The starting design is an antibody Fv, a pair of heavy-chain and light-chain variable domains, modelled against a bacterial DUF2188 domain-containing protein. All structures and effects on binding described here are computed, not measured in a laboratory.

Target sequence: MSKNIHITPREKGWAVKIEGNQKASKVLPTQQEAIEAGRQKAKDNHSELLIHSKDGKINRRDSFGNDNFPPRG

Starting design: VH: QVQLVQSGAEVKKPGASVKVSCKASGYTFTSNSIHWVRQAPGQGLEWMGYINPADGETKYNEKFRGKATMTSDTSASTAYMELSSLRSDDTAVYYCARSTDNGDAYAYWGQGTTVTVSS VL: DIVMTQSPSTLSASVGDRVTITCKASQDIVSMLAWYQQKPGKAPKLLISDASSLESGVPSRFSGSGSGTEFTLTISSLQPDDFATYFCQQTLGLPSTFGQGTKLEIK

Predicted structure:
């Protein structure tokens, strides 16, 4: 199962989060820095980079590896 | 030791205003936002908004836009929330809270300020 | 707004029991979930952040798990001090939102 990478807002910066119960997260001062750090992880996973706005909604989705696998239920 | 100490209980009539204070100590006041959370009697918790003391930035839950005004005084290490045009359904305990250093959860809470609005 | 739904609303249990409280989010909140304990007349106390990270000073019998939309708080062996109301909070998006609470009572 490919795990997507989320860029999520924090009070102080932006977090890089791997889907699932991943304990480690990286928090960077700017969204662009977090996107750059998350991009390589998404490329390695052949998955998507999901960028959230401050209200929690995903406002950008970058796909890597041209993967159209349906989500597992 | 991080500590948030709030002003005392208030009893108000409908139409009045109230200003609740939240004095911070034990950390650099401008390093974290102060959040306000309300709890109506017997009810759950509602996030009202925050103020960032470093630059005065505020963000409000739309439910409380126009009702609540959040300010801070960095020289006194104190955040304030003013509630205007009070109604009986504004009766609640109002908390100030500060996030953890690494996250957005609230590790530090004031003791709460009970505001009672009755005619 | 992201709606947080807790279950059960009330839970009766005995000292020594293993209890589980569930929190469901109306959309994917990744792992941006906190758990709080609140006793009558007191402010909430943070137990767990980021779904599973135990706050300093919180007993190890408390644990959290889950990601996406479904999260659990578990107390492995209930103690007298644990009878309280528990709230979850999503910390992903503004406005931040709380579950309606779970009251844990002595059986």
């Amino acid at each position: 199962m490919s795990k997507n990478i989320h860029i999520t807002p924090r009070e102080k910066g932006w977090a890089v989060k791997i889907e699932g119960n991943q304990k480690a997260s990286k928090v960077l001062p700017t969204q662009q820095e977090a996107i750059e750090a998350g991009r390589q992880k998404a490329k390695d996973n052949h998955s998507e980079l999901l960028i959230h706005s401050k209200d929690g909604k995903i406002n950008r989705r970058d796909s890597f590896g041209n993967d159209n696998f349906p989500p597992r239920g | 030791q991080v500590q948030l100490v709030q002003s005392g209980a208030e009893v108000k009539k409908p139409g009045a205003s109230v200003k609740v204070s939240c004095k911070a100590s034990g950390y650099t006041f401008t390093s974290n936002s102060i959040h306000w959370v309300r709890q109506a009697p017997g009810q759950g918790l509602e996030w009202m908004g925050y103020i960032n003391p470093a630059d005065g930035e505020t963000k409000y839950n739309e439910k409380f836009r126009g009702k609540a005004t959040m300010t801070s005084d960095t020289s006194a290490s104190t955040a304030y929330m003013e509630l205007s045009s009070l109604r009986s359904d504004d009766t609640a305990v109002y908390y100030c809270a500060r996030s953890t250093d690494n996250g957005d959860a609230y590790a530090y809470w004031g003791q709460g300020t009970t505001v009672t609005v009755s005619s | 707004d992201i709606v947080m739904t807790q279950s059960p609303s009330t839970l009766s249990a005995s000292v020594g029991d293993r209890v589980t409280i569930t929190c469901k989010a109306s959309q994917d909140i990744v792992s941006m979930l906190a758990w709080y304990q609140q006793k009558p007349g007191k402010a909430p106390k943070l137990l767990i952040s980021d779904a599973s990270s135990l706050e300093s000073g919180v007993p190890s019998r408390f644990s959290g798990s889950g990601s996406g939309t479904e999260f659990t708080l578990t107390i492995s062996s209930l103690q007298p001090d644990d009878f309280a109301t528990y709230f979850c909070q999503q910390t992903l998006g503004l406005p931040s939102t709380f579950g309606q609470g779970t009251k844990l009572e002595i059986k």

Numbering is sequential along each chain. Heavy-chain His35 and Ser99 hydrogen-bond to target Glu11, while the backbones of heavy-chain Asn102 and Ser31 bond to target Arg10 and Lys12, respectively, in the same loop. Light-chain Val30 and Leu92 rest against the target's strands, and light-chain Asp50 forms a salt bridge with target Lys17. Light-chain Gln27 and Leu94 hydrogen-bond to the backbone of another target loop, at Gly56 and Lys54.

## Candidate 1

Light-chain methionine 32, which lies against target Arg10, changes to tryptophan. By prediction, the edit appears to compromise binding. No reliable pose emerges, so it is only an inference that the rigid indole fits poorly where a flexible chain sat.

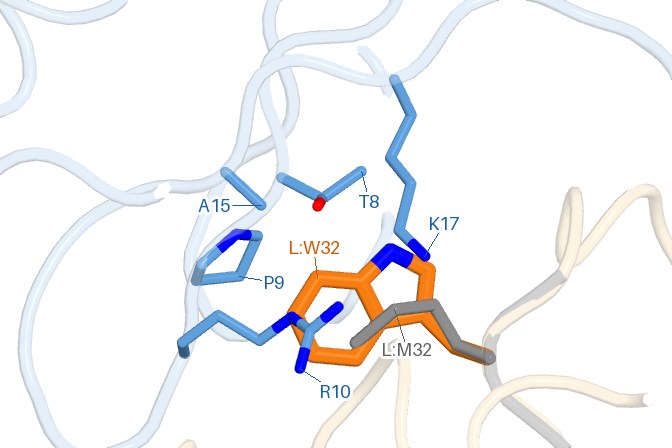
Light-chain methionine 32 (gray) to tryptophan (orange), overlaid on the earlier pose, with target Thr8, Arg10 and Lys17 (blue). In every panel, a dashed line is a polar contact in that particular model; the text goes by what most predictions agree on, which may be fewer bonds.

## Candidate 2

Light-chain leucine 92, nestled against target Thr8 and Gly56, changes to phenylalanine. Modelled with the target, this candidate is seemingly a weaker binder. Its placement is uncertain, but the ring may be too large for the space.

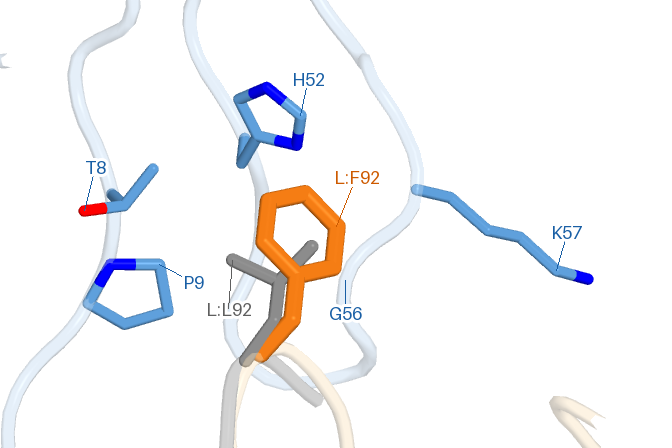
Light-chain leucine 92 to phenylalanine, overlaid on the earlier pose, with target Thr8, His52 and Gly56.

## Candidate 3

Light-chain methionine 32, in contact with target Arg10, changes to aspartate. With this edit, the antibody is predicted to bind better, and it becomes the running best.

Light-chain Asp32 forms salt bridges with target Arg10 and Lys17, suggesting that this basic patch prefers a carboxylate to methionine or tryptophan. Light-chain Ser31 also gains contact with target Gln22, and heavy-chain Ser33 settles against target Glu11.

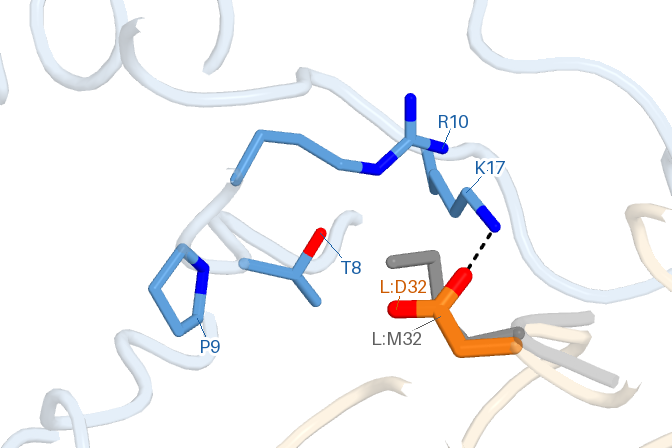
Light-chain methionine 32 to aspartate, with target Arg10 and Lys17.

## Candidate 4

Light-chain valine 30, resting on target His6 and Lys17, changes to isoleucine. Interaction with the target is expected to be disfavoured. The modelled complex is too uncertain to interpret, though there may be little room for an extra carbon.

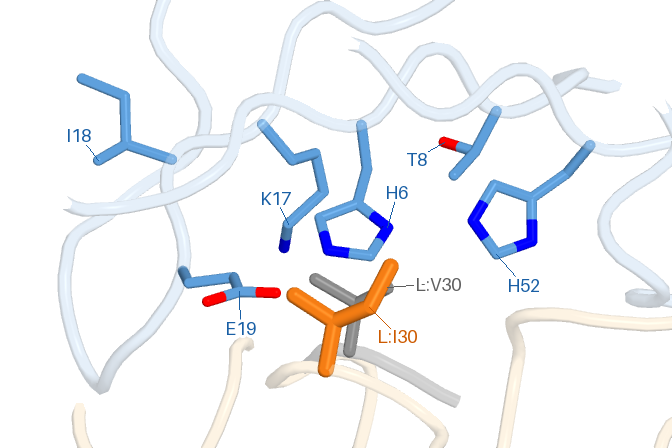
Light-chain valine 30 to isoleucine, with target His6, Thr8 and Lys17.

## Candidate 5

Light-chain glycine 93, which skims target Lys54, Asp55 and Gly56, changes to alanine. Computed affinity declines relative to the running best. The new contacts are unresolved; perhaps glycine's small size or backbone freedom lets the facing loops meet.

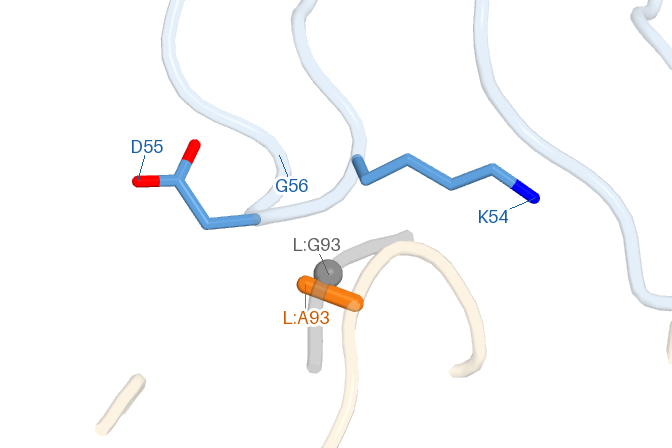
Light-chain glycine 93 to alanine, with target Lys54, Asp55 and Gly56.

## Candidate 6

Light-chain leucine 92, seated on target Thr8 and Gly56, changes to tyrosine. Calculations indicate that this strongly disfavours complex formation. They give no dependable pose, but as with phenylalanine, an aromatic ring probably fits badly.

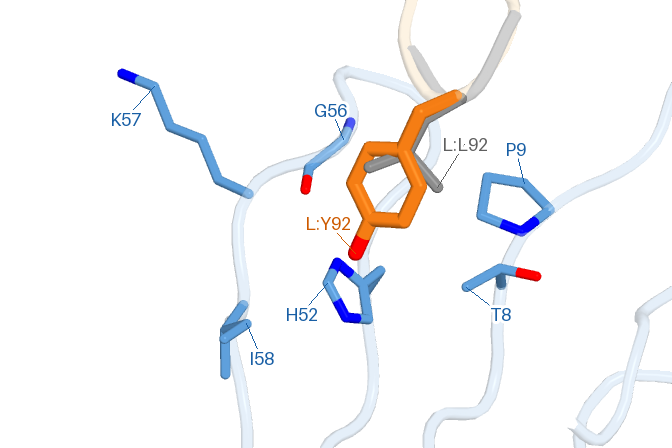
Light-chain leucine 92 to tyrosine, overlaid on the earlier pose, with target Thr8, His52 and Gly56.

## Candidate 7

Light-chain leucine 92, against target Thr8 and Gly56, changes to valine. By prediction, the edit appears to compromise binding severely. The pose is again uncertain. Since both smaller and larger residues fare worse, leucine's particular reach and shape likely matter.

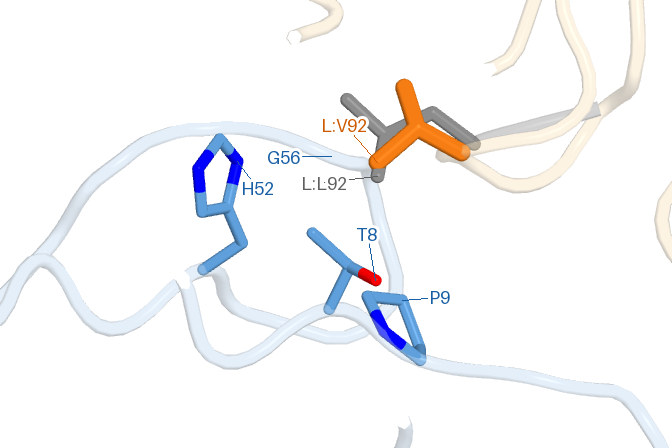
Light-chain leucine 92 to valine, with target Thr8, His52 and Gly56.

## Candidate 8

Heavy-chain serine 33, which touches target Glu11 and offers it a backbone hydrogen bond, changes to phenylalanine. Modelled in complex, this candidate is seemingly a far stronger binder, and the edit joins light-chain Asp32 in the running best.

The kinds of contact are unchanged, so they do not explain the size of the gain. The ring may cover more of the glutamate and shelter its hydrogen bonds from water.

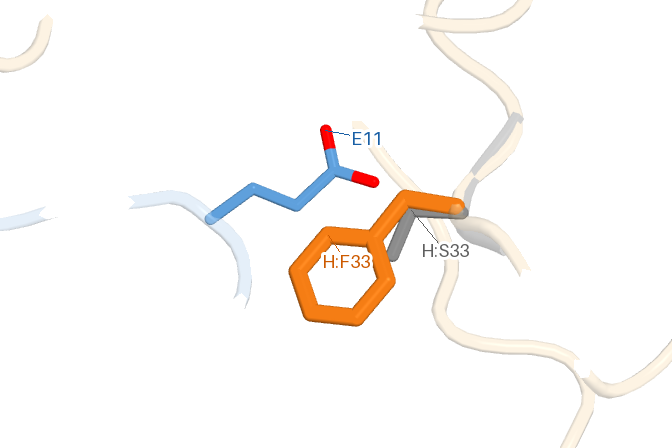
Heavy-chain serine 33 to phenylalanine, with target Glu11.

## Candidate 9

Heavy-chain glycine 103, which grazes target Arg10, changes to serine, and light-chain serine 31, hydrogen-bonded to target Lys17, changes to tryptophan. With these edits, the antibody is predicted to bind better, and both carry forward.

Light-chain Trp31 trades the hydrogen bond for broad packing across target Lys17, Ile18, Asn21, Gln22 and Lys23. Heavy-chain Ser103 remains peripheral, while neighbouring Asp104 gains a salt bridge with target Arg10. Either change could help, and neither edit is tested alone.

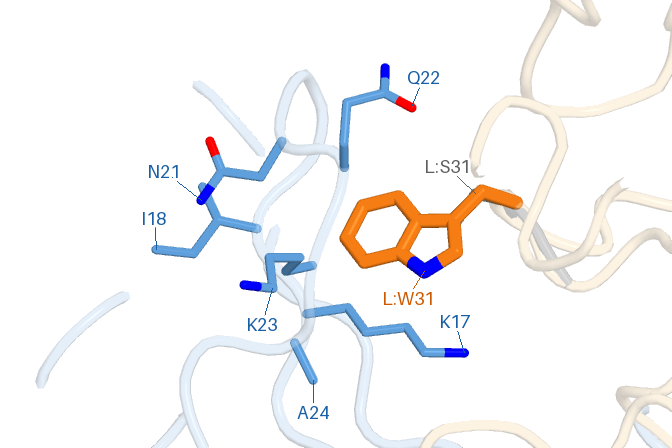
Light-chain serine 31 to tryptophan, with target Lys17, Ile18, Asn21, Gln22 and Lys23.

## Candidate 10

Light-chain serine 52, just reaching target Gln22, changes to histidine, and light-chain glycine 93, skimming target Lys54 through Gly56, changes to lysine. Interaction is expected to be strongly disfavoured.

The histidine meets target Gln22 and the lysine target Gly56. However, heavy-chain Asp104 loses its salt bridge and light-chain Gln27 its hydrogen bond, which may outweigh the separation of light-chain Asp28 from like-charged target Glu19. The alanine result casts suspicion on light-chain position 93, but the histidine may also contribute.

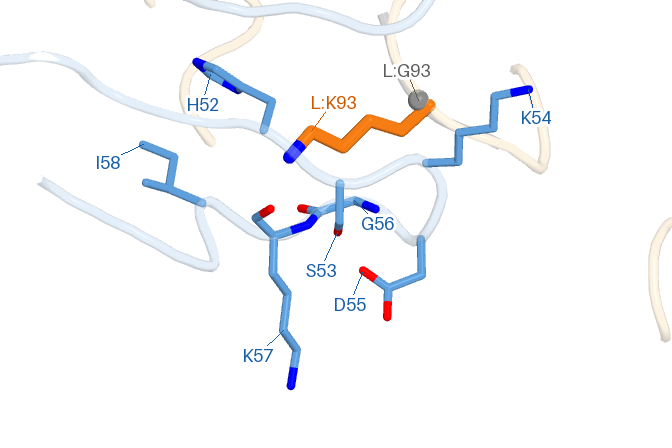
Light-chain glycine 93 to lysine, with target Lys54, Asp55 and Gly56.

## Candidate 11

Light-chain valine 30, against target His6 and Lys17, changes to tryptophan. Computed affinity falls far below that of the running best.

The indole additionally reaches target His52, light-chain Trp31 meets target Ala24, and light-chain Asp28 moves clear of target Glu19, but the heavy-chain Asp104 salt bridge disappears. Together with the isoleucine result, this suggests that added bulk here disturbs the wider fit.

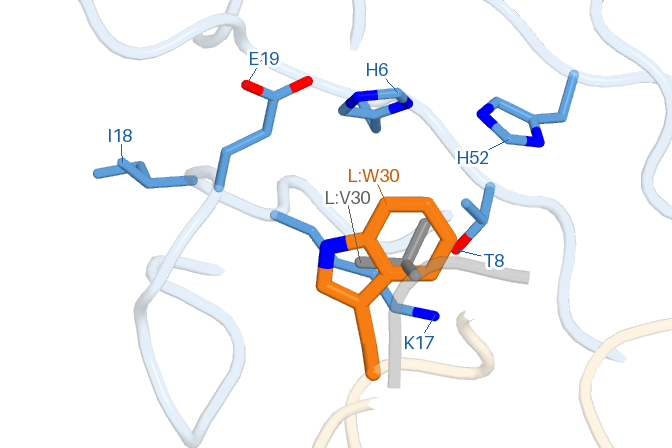
Light-chain valine 30 to tryptophan, with target His6, Lys17 and His52.

## Candidate 12

Heavy-chain serine 103, in faint contact with target Arg10, changes to valine. Calculations indicate that this is roughly neutral toward complex formation, and serine stays. Valine remains equally marginal, which probably explains the tolerance.

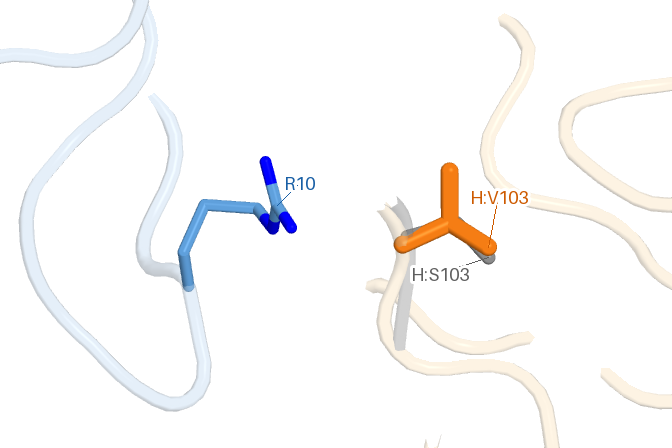
Heavy-chain serine 103 to valine, with target Arg10.

## Candidate 13

Heavy-chain asparagine 102, whose backbone hydrogen-bonds to target Arg10, changes to glutamate. By prediction, the edit appears neutral and is not kept. The backbone bond persists and no salt bridge forms, so the side chain likely contributes little.

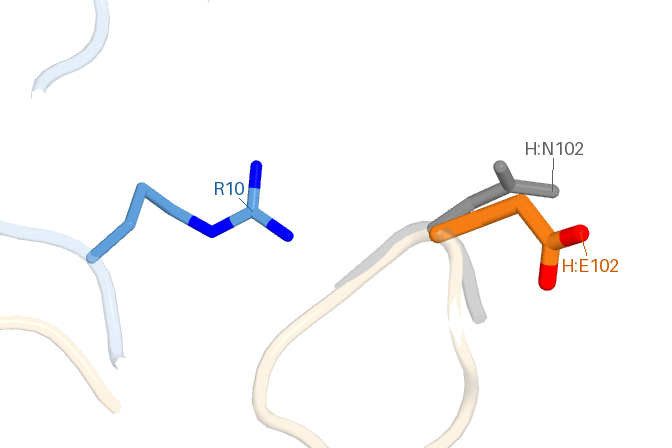
Heavy-chain asparagine 102 to glutamate, with target Arg10.

## Candidate 14

Heavy-chain serine 99, hydrogen-bonded to target Glu11, changes to tyrosine. The modelled candidate is seemingly a weaker binder. Tyrosine leans on the glutamate without bonding to it, and heavy-chain Asp104 loses both its packing and its like-charge approach there. Bulk seems a poor substitute for a well-placed hydroxyl.

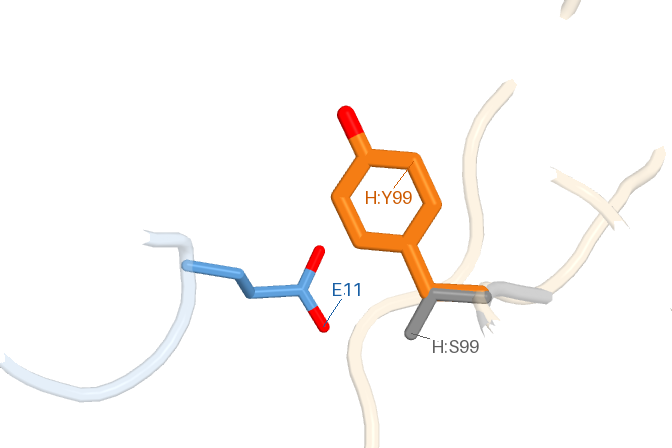
Heavy-chain serine 99 to tyrosine, with target Glu11.

## Candidate 15

Heavy-chain serine 99, the same partner of target Glu11, changes to histidine. With this edit, the antibody is predicted to bind worse.

Histidine keeps a hydrogen bond and adds packing, and the charge of heavy-chain Asp104 no longer sits near the glutamate. These contacts do not explain the decline, though both rings tried here may crowd the site.

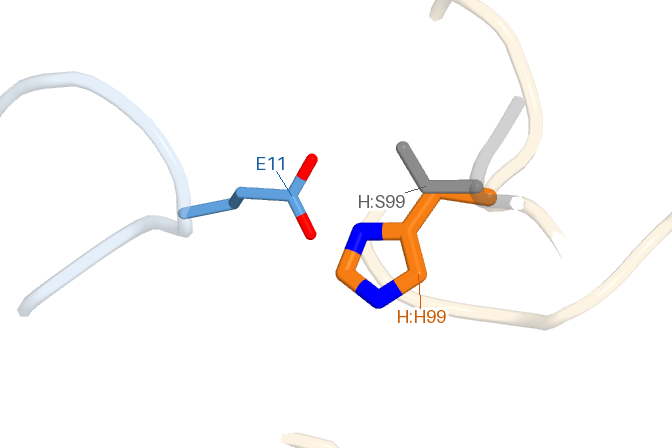
Heavy-chain serine 99 to histidine, with target Glu11.

## Candidate 16

Heavy-chain phenylalanine 33, against target Glu11, changes to glutamate, and light-chain leucine 92, against target Thr8 and Gly56, changes to isoleucine. Interaction is expected to be strongly disfavoured.

The new glutamate keeps the old contacts but places negative charge beside target Glu11, which loses its hydrogen bond with heavy-chain His35. Isoleucine retains leucine's partners and adds target His52. Repulsion is a plausible cause, but light-chain position 92 is also sensitive, and the effects cannot be separated.

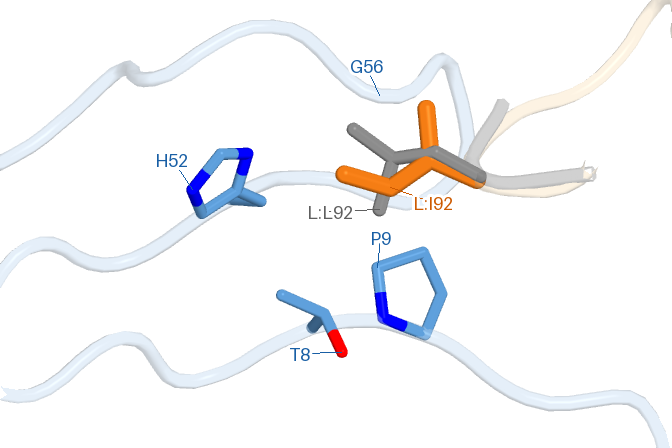
Light-chain leucine 92 to isoleucine, with target Thr8, His52 and Gly56.

## Candidate 17

Heavy-chain threonine 30, which brushes target Lys12, changes to aspartate. Computed affinity is on par with the running best, and threonine stays. Aspartate makes no consistent target contact, probably because it lies at the rim. Light-chain Gln27 gains contact with target Lys57 without evident benefit.

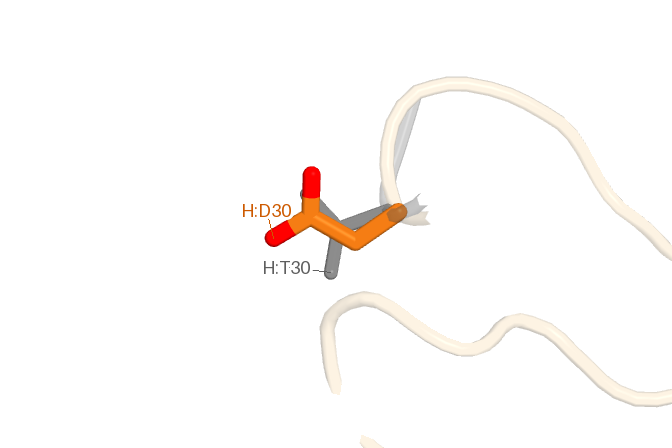
Heavy-chain threonine 30 to aspartate, with no target residue near enough to draw.

## What the target wants

Candidate 9 is the overall best, with a confidently modelled interface and far better predicted binding than the start. It carries heavy-chain serine 33 to phenylalanine and glycine 103 to serine, plus light-chain serine 31 to tryptophan and methionine 32 to aspartate.

Final design: VH: QVQLVQSGAEVKKPGASVKVSCKASGYTFTSNFIHWVRQAPGQGLEWMGYINPADGETKYNEKFRGKATMTSDTSASTAYMELSSLRSDDTAVYYCARSTDNSDAYAYWGQGTTVTVSS VL: DIVMTQSPSTLSASVGDRVTITCKASQDIVWDLAWYQQKPGKAPKLLISDASSLESGVPSRFSGSGSGTEFTLTISSLQPDDFATYFCQQTLGLPSTFGQGTKLEIK

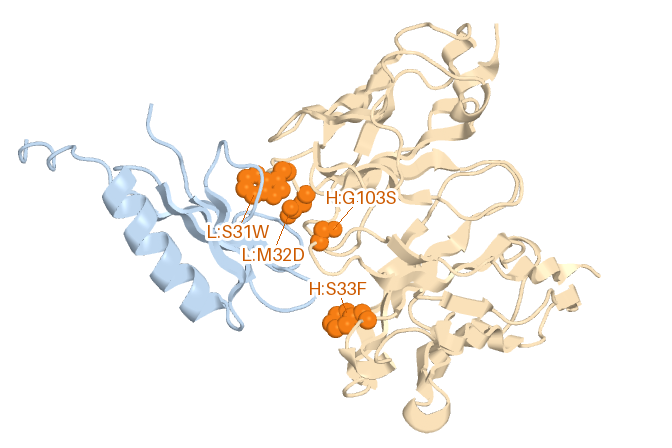
The final complex, with the target pale blue, the antibody pale orange and side chains that differ from the start as orange spheres.

Around target Glu11, the predictions favour heavy-chain Phe33 for aromatic packing, with His35 and a small Ser99 supplying hydrogen bonds. For the basic patch they favour well-placed carboxylates: in the final model, light-chain Asp32 pairs with target Lys17 alone, and heavy-chain Asp104 pairs with target Arg10. On the light chain they favour closely fitted aliphatic residues, Val30 and Leu92, and glycine at 93. Broad packing by light-chain Trp31 is supported only in combination with heavy-chain Ser103.

The predictions argue against enlarging light-chain 30 or 93, replacing light-chain Leu92, placing rings at light-chain 32 or heavy-chain 99 and, less certainly, putting an acid at heavy-chain 33. Acids that find no salt bridge, as at heavy-chain 30 and 102, offer no predicted gain.